Client: The target is a GRAM domain-containing protein from the TACK group, possibly a single domain of it, and the binder is a 68-residue minibinder.

Target sequence: MKRVLERNEQVLIEDEAEYIGGHSKVLESSKGVLVLTNKKLVFERIVGSVRHRRPEIIFIINLTNAKELKLGEPGRLAKPVITVVYEAEDRKLEQPSFAISSRERWISALETVKIGGFVP

Starting design: MLEEIIKEYFEDMVEDIEPSYLTRYAYFAKYYLTDDLGLSEKEARKIVKKYINEYAKENGLELFEFNQ

A model of the two together, with the target as the first chain:
């Protein structure tokens, strides 16, 4: 499945990531790619076999629905974790968490967008 | 034999990818090498950079780098 960028949407960072939980309707962890654009936060996982491998979009979070984004540093031996608190379509607050590879690159990317509660 | 399997994987992948998804496919390839083929993270990253950046150079694209 091909992800189509909206008009005036630009990718700010793409990073390897692992969804580790926090969403009430997505209970399984999975490895994938976390993408920040100037409009959305998107998590995609890999599905299919070697010859038919395709991304599957698991989360699309419009930044206008994000109430808070936390970028933690869980320790010198653990990967940094992003947690996004957002209002889902059912109007419930969800807070999925993602292990990412580089705190500094994410800080730089996040400083270029407006999110109501980015907390470094 | 393992080297041939890896080479064929990347040859098949680049025939089907769009240039705008190159970074995404690089991460998918890395997961394949580590999780399916059992390579170390370090070796997988080295292989991914080799093949993905060969494709990037041939197509005039920005070279791929891991964020860490």
């Amino acid at each position: 499945m091909k992800r189509v960028l909206e008009r005036n949407e630009q990718v700010l960072i793409e990073d390897e990531a692992e969804y580790i939980g926090g969403h009430s309707k997505v209970l399984e962890s999975s490895k994938g790619v976390l993408v920040l654009t100037n409009k959305k936060l998107v998590f995609e996982r890999i599905v299919g076999s070697v010859r038919h491998r395709r991304p599957e979009i698991i989360f699309i979070i419009n930044l206008t629905n994000a109430k808070e984004l936390k970028l933690g540093e869980p320790g010198r031996l653990a990967k940094p974790v992003i947690t996004v608190v957002y209002e889902a379509e059912d109007r419930k607050l969800e807070q999925p968490s993602f292990a990412i590879s580089s705190r500094e690159r994410w800080i730089s990317a996040l400083e270029t967008v407006k999110i109501g509660g980015f907390v470094p | 034999m393992l080297e041939e399997i890896i080479k064929e994987y990347f040859e098949d992948m680049v025939e089907d990818i769009e240039p705008s998804y190159l970074t995404r496919y690089a991460y998918f390839a890395k997961y394949y090498l580590t999780d399916d083929l059992g390579l170390s993270e370090k070796e997988a990253r080295k292989i991914v950079k080799k093949y993905i950046n060969e494709y990037a150079k041939e197509n005039g694209l920005e070279l791929f780098e891991f964020n860490q």

How does this design sit on the target?

Consultant: Every structure and outcome here is a computed prediction, with no binding measurements behind it. The binder's second helix lies across the target's strands, setting Y27, F28 and Y31 against a patch that includes target G32, V33, I46 and P55. Around it, binder residues form salt bridges: R24 with target E44, K30 and R45 with target E16, and D35 with target K31. In the binder's tail, N67 reaches target E14, D15 and R105.

Client: What does Y31->A do? This binder tyrosine rests on target K31, G32 and I46 and hydrogen-bonds to the backbone of A17 and G32.

Consultant: It gives a predicted loss, and the variant cannot be placed reliably on the target. Alanine removes both ring and hydroxyl, so the side chain seems important, though this substitution cannot tell us which part.

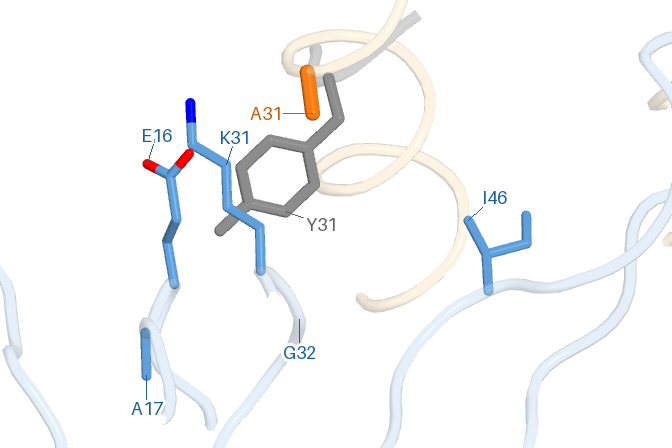
Y31->A is shown with the old side chain in gray, the new one in orange, and target E16, A17, K31, G32 and I46 in blue. Each close-up shows one of several predicted models, with close polar atoms joined by dashes; the text counts only contacts that most of the models share.

Client: And D35->P, replacing the second-helix aspartate that pairs with target K31?

Consultant: The modelled interaction gets weaker, with no dependable binding arrangement. Proline gives up the salt bridge and tends to distort helices, and either could be responsible.

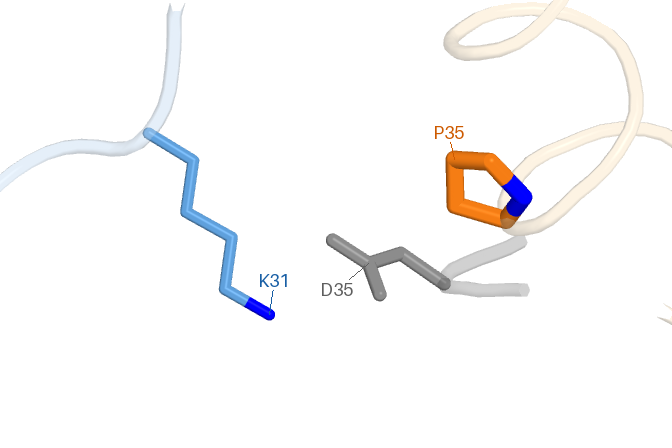
D35->P is shown beside target K31.

Client: Binder N67 hydrogen-bonds to target D15 and the backbone of E14, and its own backbone bonds to target R105. What about N67->A?

Consultant: That is a predicted loss, and the binder's position becomes uncertain. A methyl group cannot make asparagine's side-chain hydrogen bonds, which probably hold the tail in place.

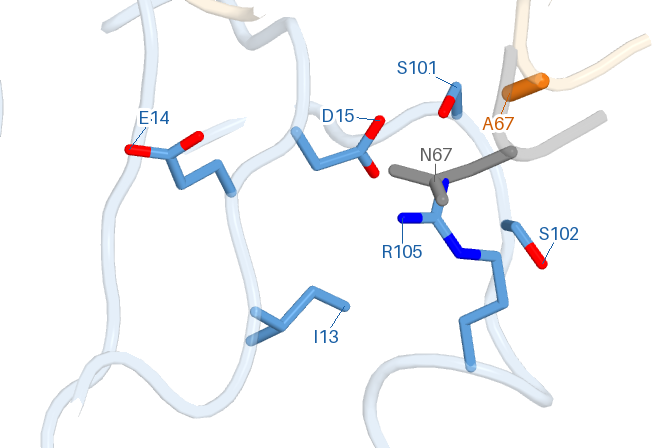
N67->A appears with target E14, D15 and R105.

Client: How does N67->S fare at those same contacts?

Consultant: It too weakens the modelled interaction and yields no clear placement. Serine is polar but shorter, which suggests that the site needs the reach and geometry of the amide.

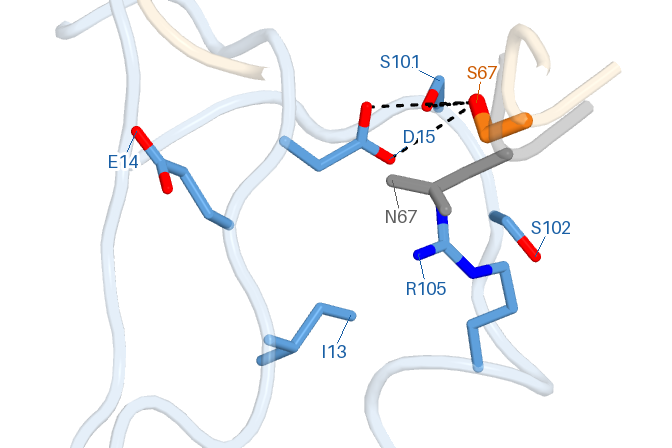
N67->S appears with target E14, D15 and R105.

Client: Y21->S changes a binder loop residue that lies against target K2 and R3 and hydrogen-bonds to the R3 backbone. What follows?

Consultant: The modelled interaction is essentially unchanged, so the substitution is not kept. Serine only grazes target M1, K2 and R3, and salt bridges to target K2 and R51 disappear. New contacts may compensate, as binder R24 meets target R3 and binder Y25 bonds to the backbone of target M1.

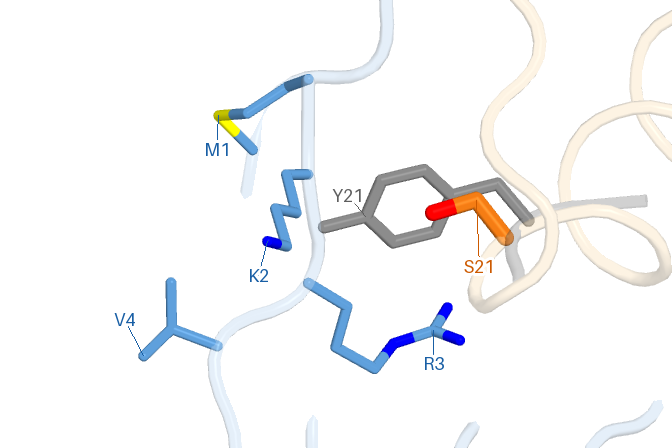
Y21->S is drawn near target M1, K2, R3 and V4.

Client: What about Y27->W, where the binder's tyrosine lies over target D15, E16 and V33?

Consultant: A predicted loss results, and no convincing complex forms in the model. Tryptophan is still aromatic, but its double ring may be too bulky for this spot.

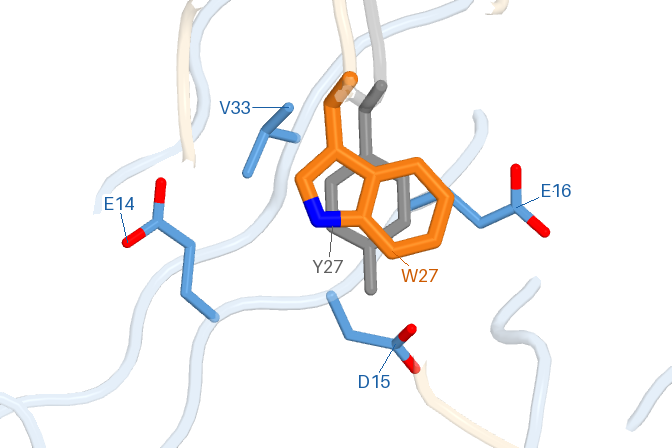
Y27->W is shown with target E14, D15, E16 and V33.

Client: And F28->R? The phenylalanine touches target I46 and P55.

Consultant: The modelled interaction gets weaker, leaving the binder without a well-defined position. A charged side chain probably suits this nonpolar patch poorly, especially with target R53 and R54 nearby.

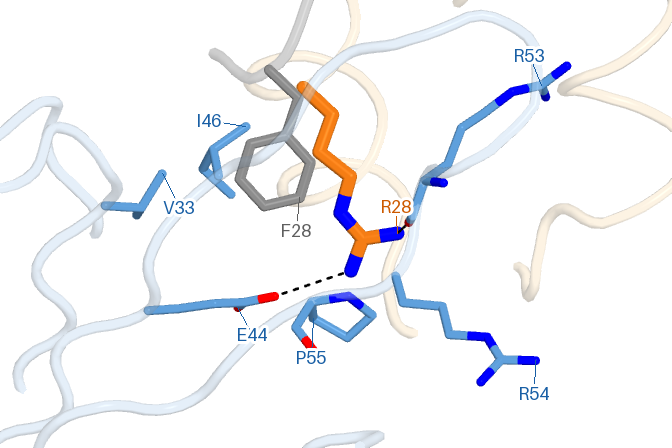
F28->R is shown among target I46, R53, R54 and P55.

Client: One variant combines R24->Y and R45->L. Binder R24 pairs with target E44, touches P55 and sits near the like-charged R3, while binder R45 pairs with target E16. How does it do?

Consultant: Together they bring a predicted loss, with no trustworthy placement. Giving up salt bridges on both sides of the patch may explain it, as might a poor fit for tyrosine, but neither substitution can be blamed alone.

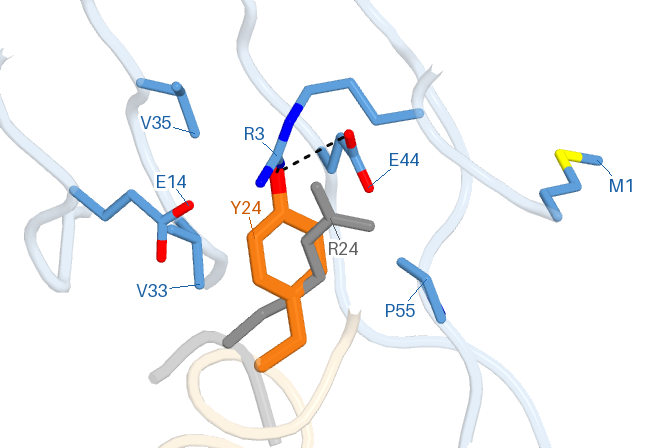
R24->Y is drawn with target R3, V33, E44 and P55.

Client: What of Y27->D with E65->Q? Binder Y27 covers target D15, E16 and V33, whereas binder E65, in a loop, has no lasting contact.

Consultant: The pair weakens the modelled interaction, and where the binder sits is unclear. I suspect the aspartate, which trades a ring for a negative charge beside an acidic stretch of the target, although the two effects are not separated.

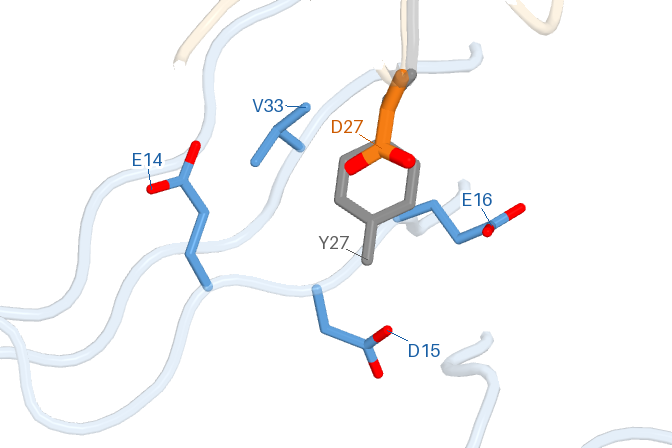
Y27->D is drawn with target E14, D15, E16 and V33.

Client: And Y27->N alone, over that same stretch?

Consultant: This is a predicted loss as well, again without a reliable arrangement. Asparagine is neutral, so charge repulsion cannot be the whole story at this position. Taken with tryptophan, it suggests that tyrosine's size and shape matter.

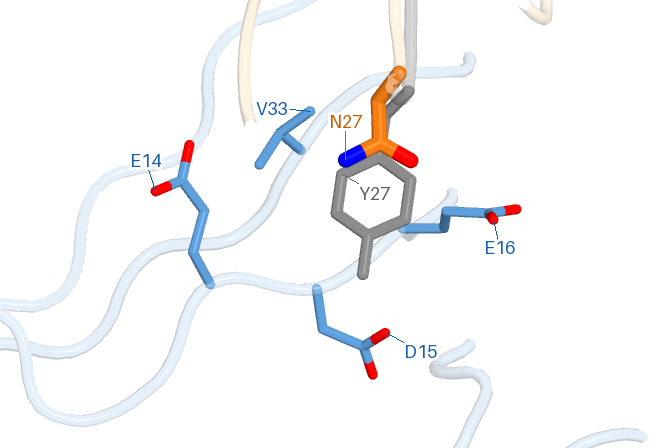
Y27->N appears beside target E14, D15, E16 and V33.

Client: S20->A and L61->E come together, both at binder loop positions with no persistent target contact. What happens?

Consultant: The modelled interaction gets stronger, and this becomes the best design so far, carrying both substitutions forward. Neither new residue holds a contact with the target. Binder R24 gains a hydrogen bond to the backbone of target M1, and binder E18 loses its salt bridge to target K2, but these contacts do not explain the gain.

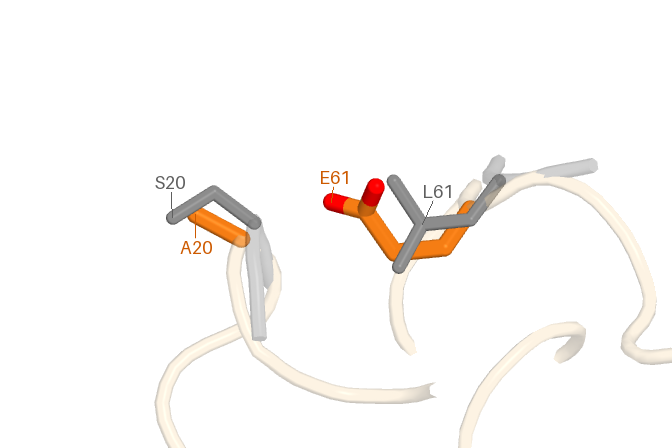
S20->A and L61->E are shown, with no target residue near enough to draw.

Client: On that design, what does R24->L do? The arginine bonds to the backbone of target M1, pairs with E44, touches P55 and lies close to R3.

Consultant: It brings a predicted gain and joins the best design so far. Leucine nestles against target V33, E44, R45, I46 and P55. The binder shifts, bringing its M13 and D16 onto target R53, while its D12 loses the salt bridge to target R51. Filling a partly nonpolar site and relieving repulsion from target R3 probably outweigh the arginine's polar bonds.

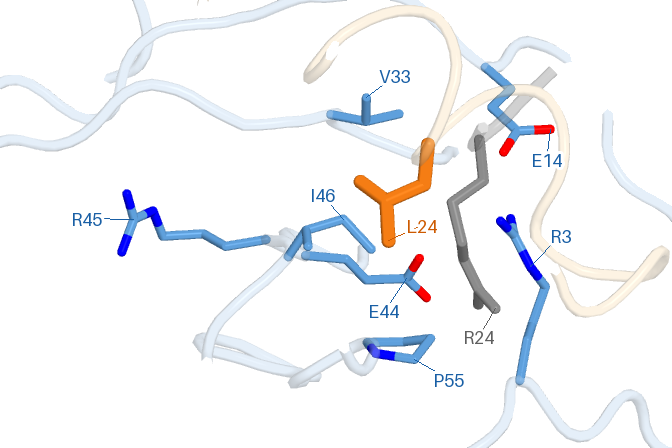
R24->L is shown among target R3, V33, E44, R45, I46 and P55.

Client: Binder Y25 now rests on target I46 and P55 and hydrogen-bonds to the backbone of R53. What about Y25->G?

Consultant: The modelled interaction gets weaker. Glycine hardly reaches target I46, and binder Y21, T23 and Y27 each lose a contact too. The ring likely helps seat the helix, which flexible glycine may also loosen.

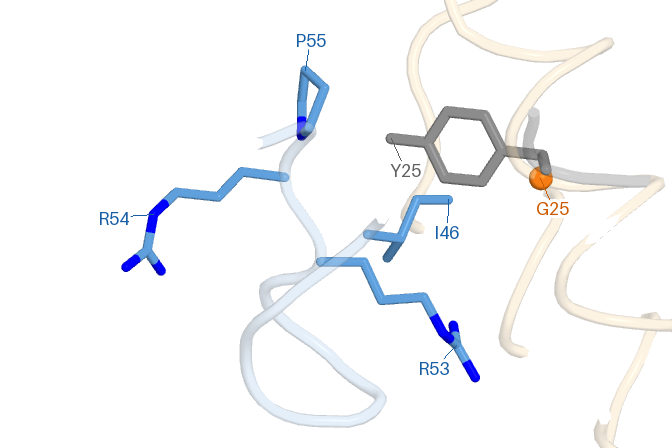
Y25->G is drawn with target I46, R53, R54 and P55.

Client: How does F28->R fare in this setting, where the phenylalanine lies against target G32, R45 and I46?

Consultant: The predicted loss is large, and no credible placement emerges. As before, the likely problem is putting a charge where a nonpolar ring fits closely.

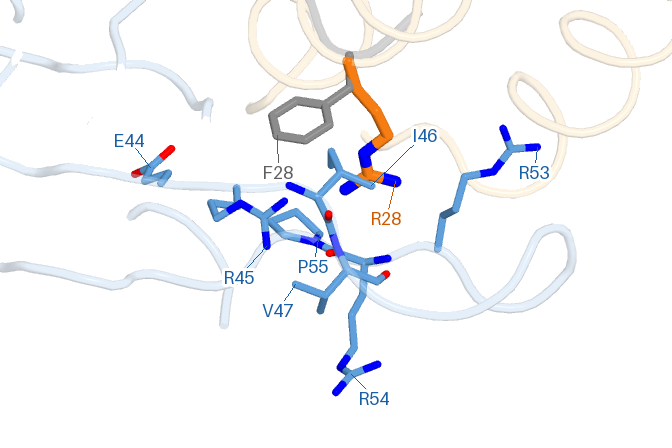
F28->R is overlaid on the earlier design's pose, near target E44, R45, I46 and R53.

Client: And F28->P, replacing the same ring at the same contacts?

Consultant: The modelled interaction gets much weaker, and the binder's position is unresolved. Proline is nonpolar, but it lacks the ring's reach and probably disrupts the middle of the main binding helix.

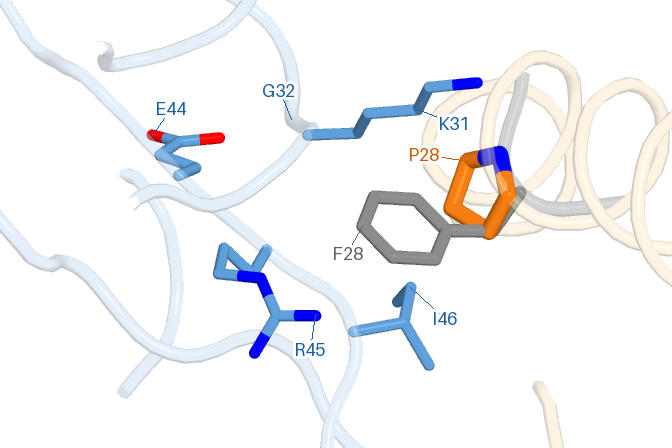
F28->P is overlaid on the earlier design's pose, near target G32, R45 and I46.

Client: Consider Y25->E with Y31->L. Binder Y25 contacts target I46, P55 and the R53 backbone, and binder Y31 leans on target K31 and bonds to the G32 backbone.

Consultant: That combination is a predicted loss. The glutamate pairs with target R53 and the leucine still touches target K31, but binder D16 loses its hold on R53, while new contacts appear elsewhere. The glutamate may merely displace D16, and both rings are gone, so the cause could lie at either position.

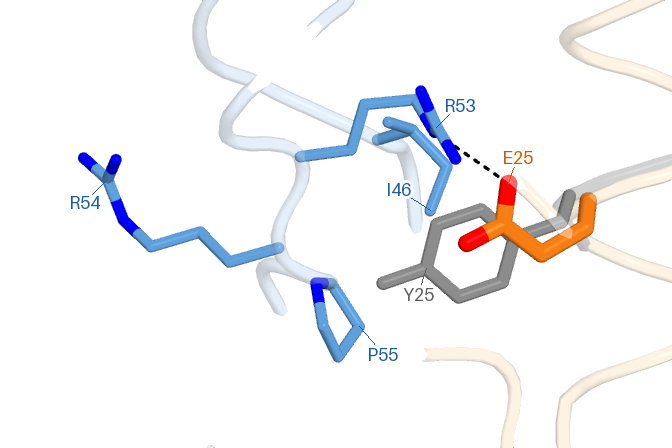
Y25->E appears with target I46, R53, R54 and P55.

Client: What about Y21->R with E41->K? Binder Y21 now touches target R3, E44 and P55, and binder E41, in the third helix, sits near the like-charged target E16.

Consultant: The modelled interaction comes out weaker. The arginine forms a salt bridge with target E44 but lies near the positive R3, and the lysine finds no steady partner. Binder D16 and Y25 lose their bonds to the backbone of target R53. Those costs may exceed the value of the new salt bridge, though each substitution's share is unknown.

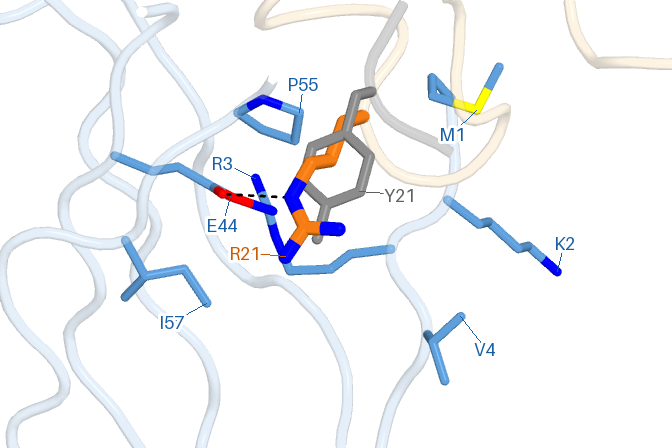
Y21->R is shown near target R3, E44 and P55.

Client: And Y31->F? The tyrosine touches target K31 and hydrogen-bonds to the backbone of G32.

Consultant: This gives a large predicted gain and makes the best design so far. Phenylalanine lies against target E16, K31 and G32, and in the binder's tail, the Q68 backbone takes over from N67 in bonding to target R105. Given the loss with alanine, the ring seems to be what counts, and it may settle better without a hydroxyl to accommodate.

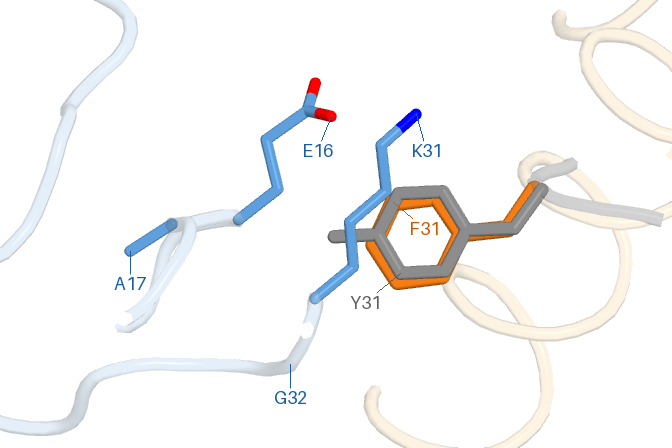
Y31->F is drawn with target E16, A17, K31 and G32.

Client: What do K30->H and R45->K do to that design? Both original binder residues form salt bridges with target E16.

Consultant: They make the modelled interaction much weaker. Histidine touches and hydrogen-bonds to target E16, while lysine keeps no regular contact, so both salt bridges vanish. Binder Y27 and F28 lose contacts as well. Histidine is mostly uncharged and lysine is shorter than arginine, so charge and reach may both matter, but the variant does not separate them.

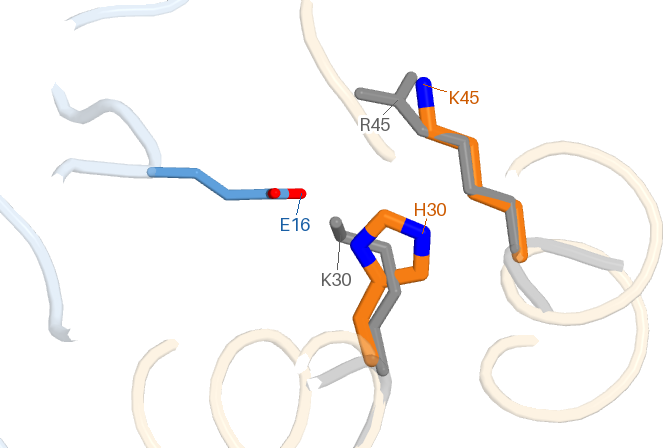
K30->H and R45->K are shown with target E16.

Client: Which design is best overall?

Consultant: It is the one carrying S20->A, R24->L, Y31->F and L61->E, a large predicted gain over the start, with a confidently modelled interface.

Final design: MLEEIIKEYFEDMVEDIEPAYLTLYAYFAKFYLTDDLGLSEKEARKIVKKYINEYAKENGEELFEFNQ

In this complex, binder A20 makes a backbone hydrogen bond with target R3 and binder E61 pairs with target K2, although neither contact is steady when those substitutions first appear.

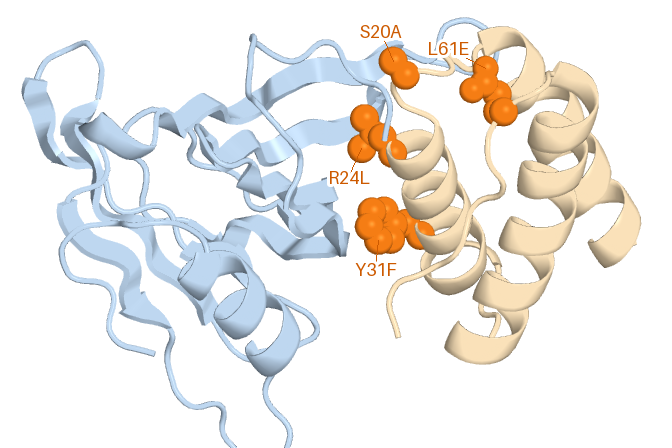
The whole final complex is shown with the target in pale blue, the binder in pale orange, and side chains that differ from the start as orange spheres.

Client: So what does this target want from a binder?

Consultant: The predictions favor a helix with a nonpolar and aromatic face over target G32, V33, I46 and P55. On the binder, that means leucine at 24, tyrosine at 25 and 27, and phenylalanine at 28 and 31. At 24 and 31, close nonpolar contact appears to be worth more than the polar bonds it replaces.

Around that core, they favor well-placed polar partners: binder K30 and R45 for target E16, binder D35 for target K31, binder D16 for the target loop from R51 to R53, and the amide of binder N67 for target E14 and D15.

They disfavor proline or glycine in the binding helix, arginine at binder position 28, a bulkier ring or a small polar residue at 27, and a shorter side chain at 67. A new salt bridge is no assurance of a predicted gain, particularly when it comes with the loss of an aromatic ring and of backbone bonds to target R53.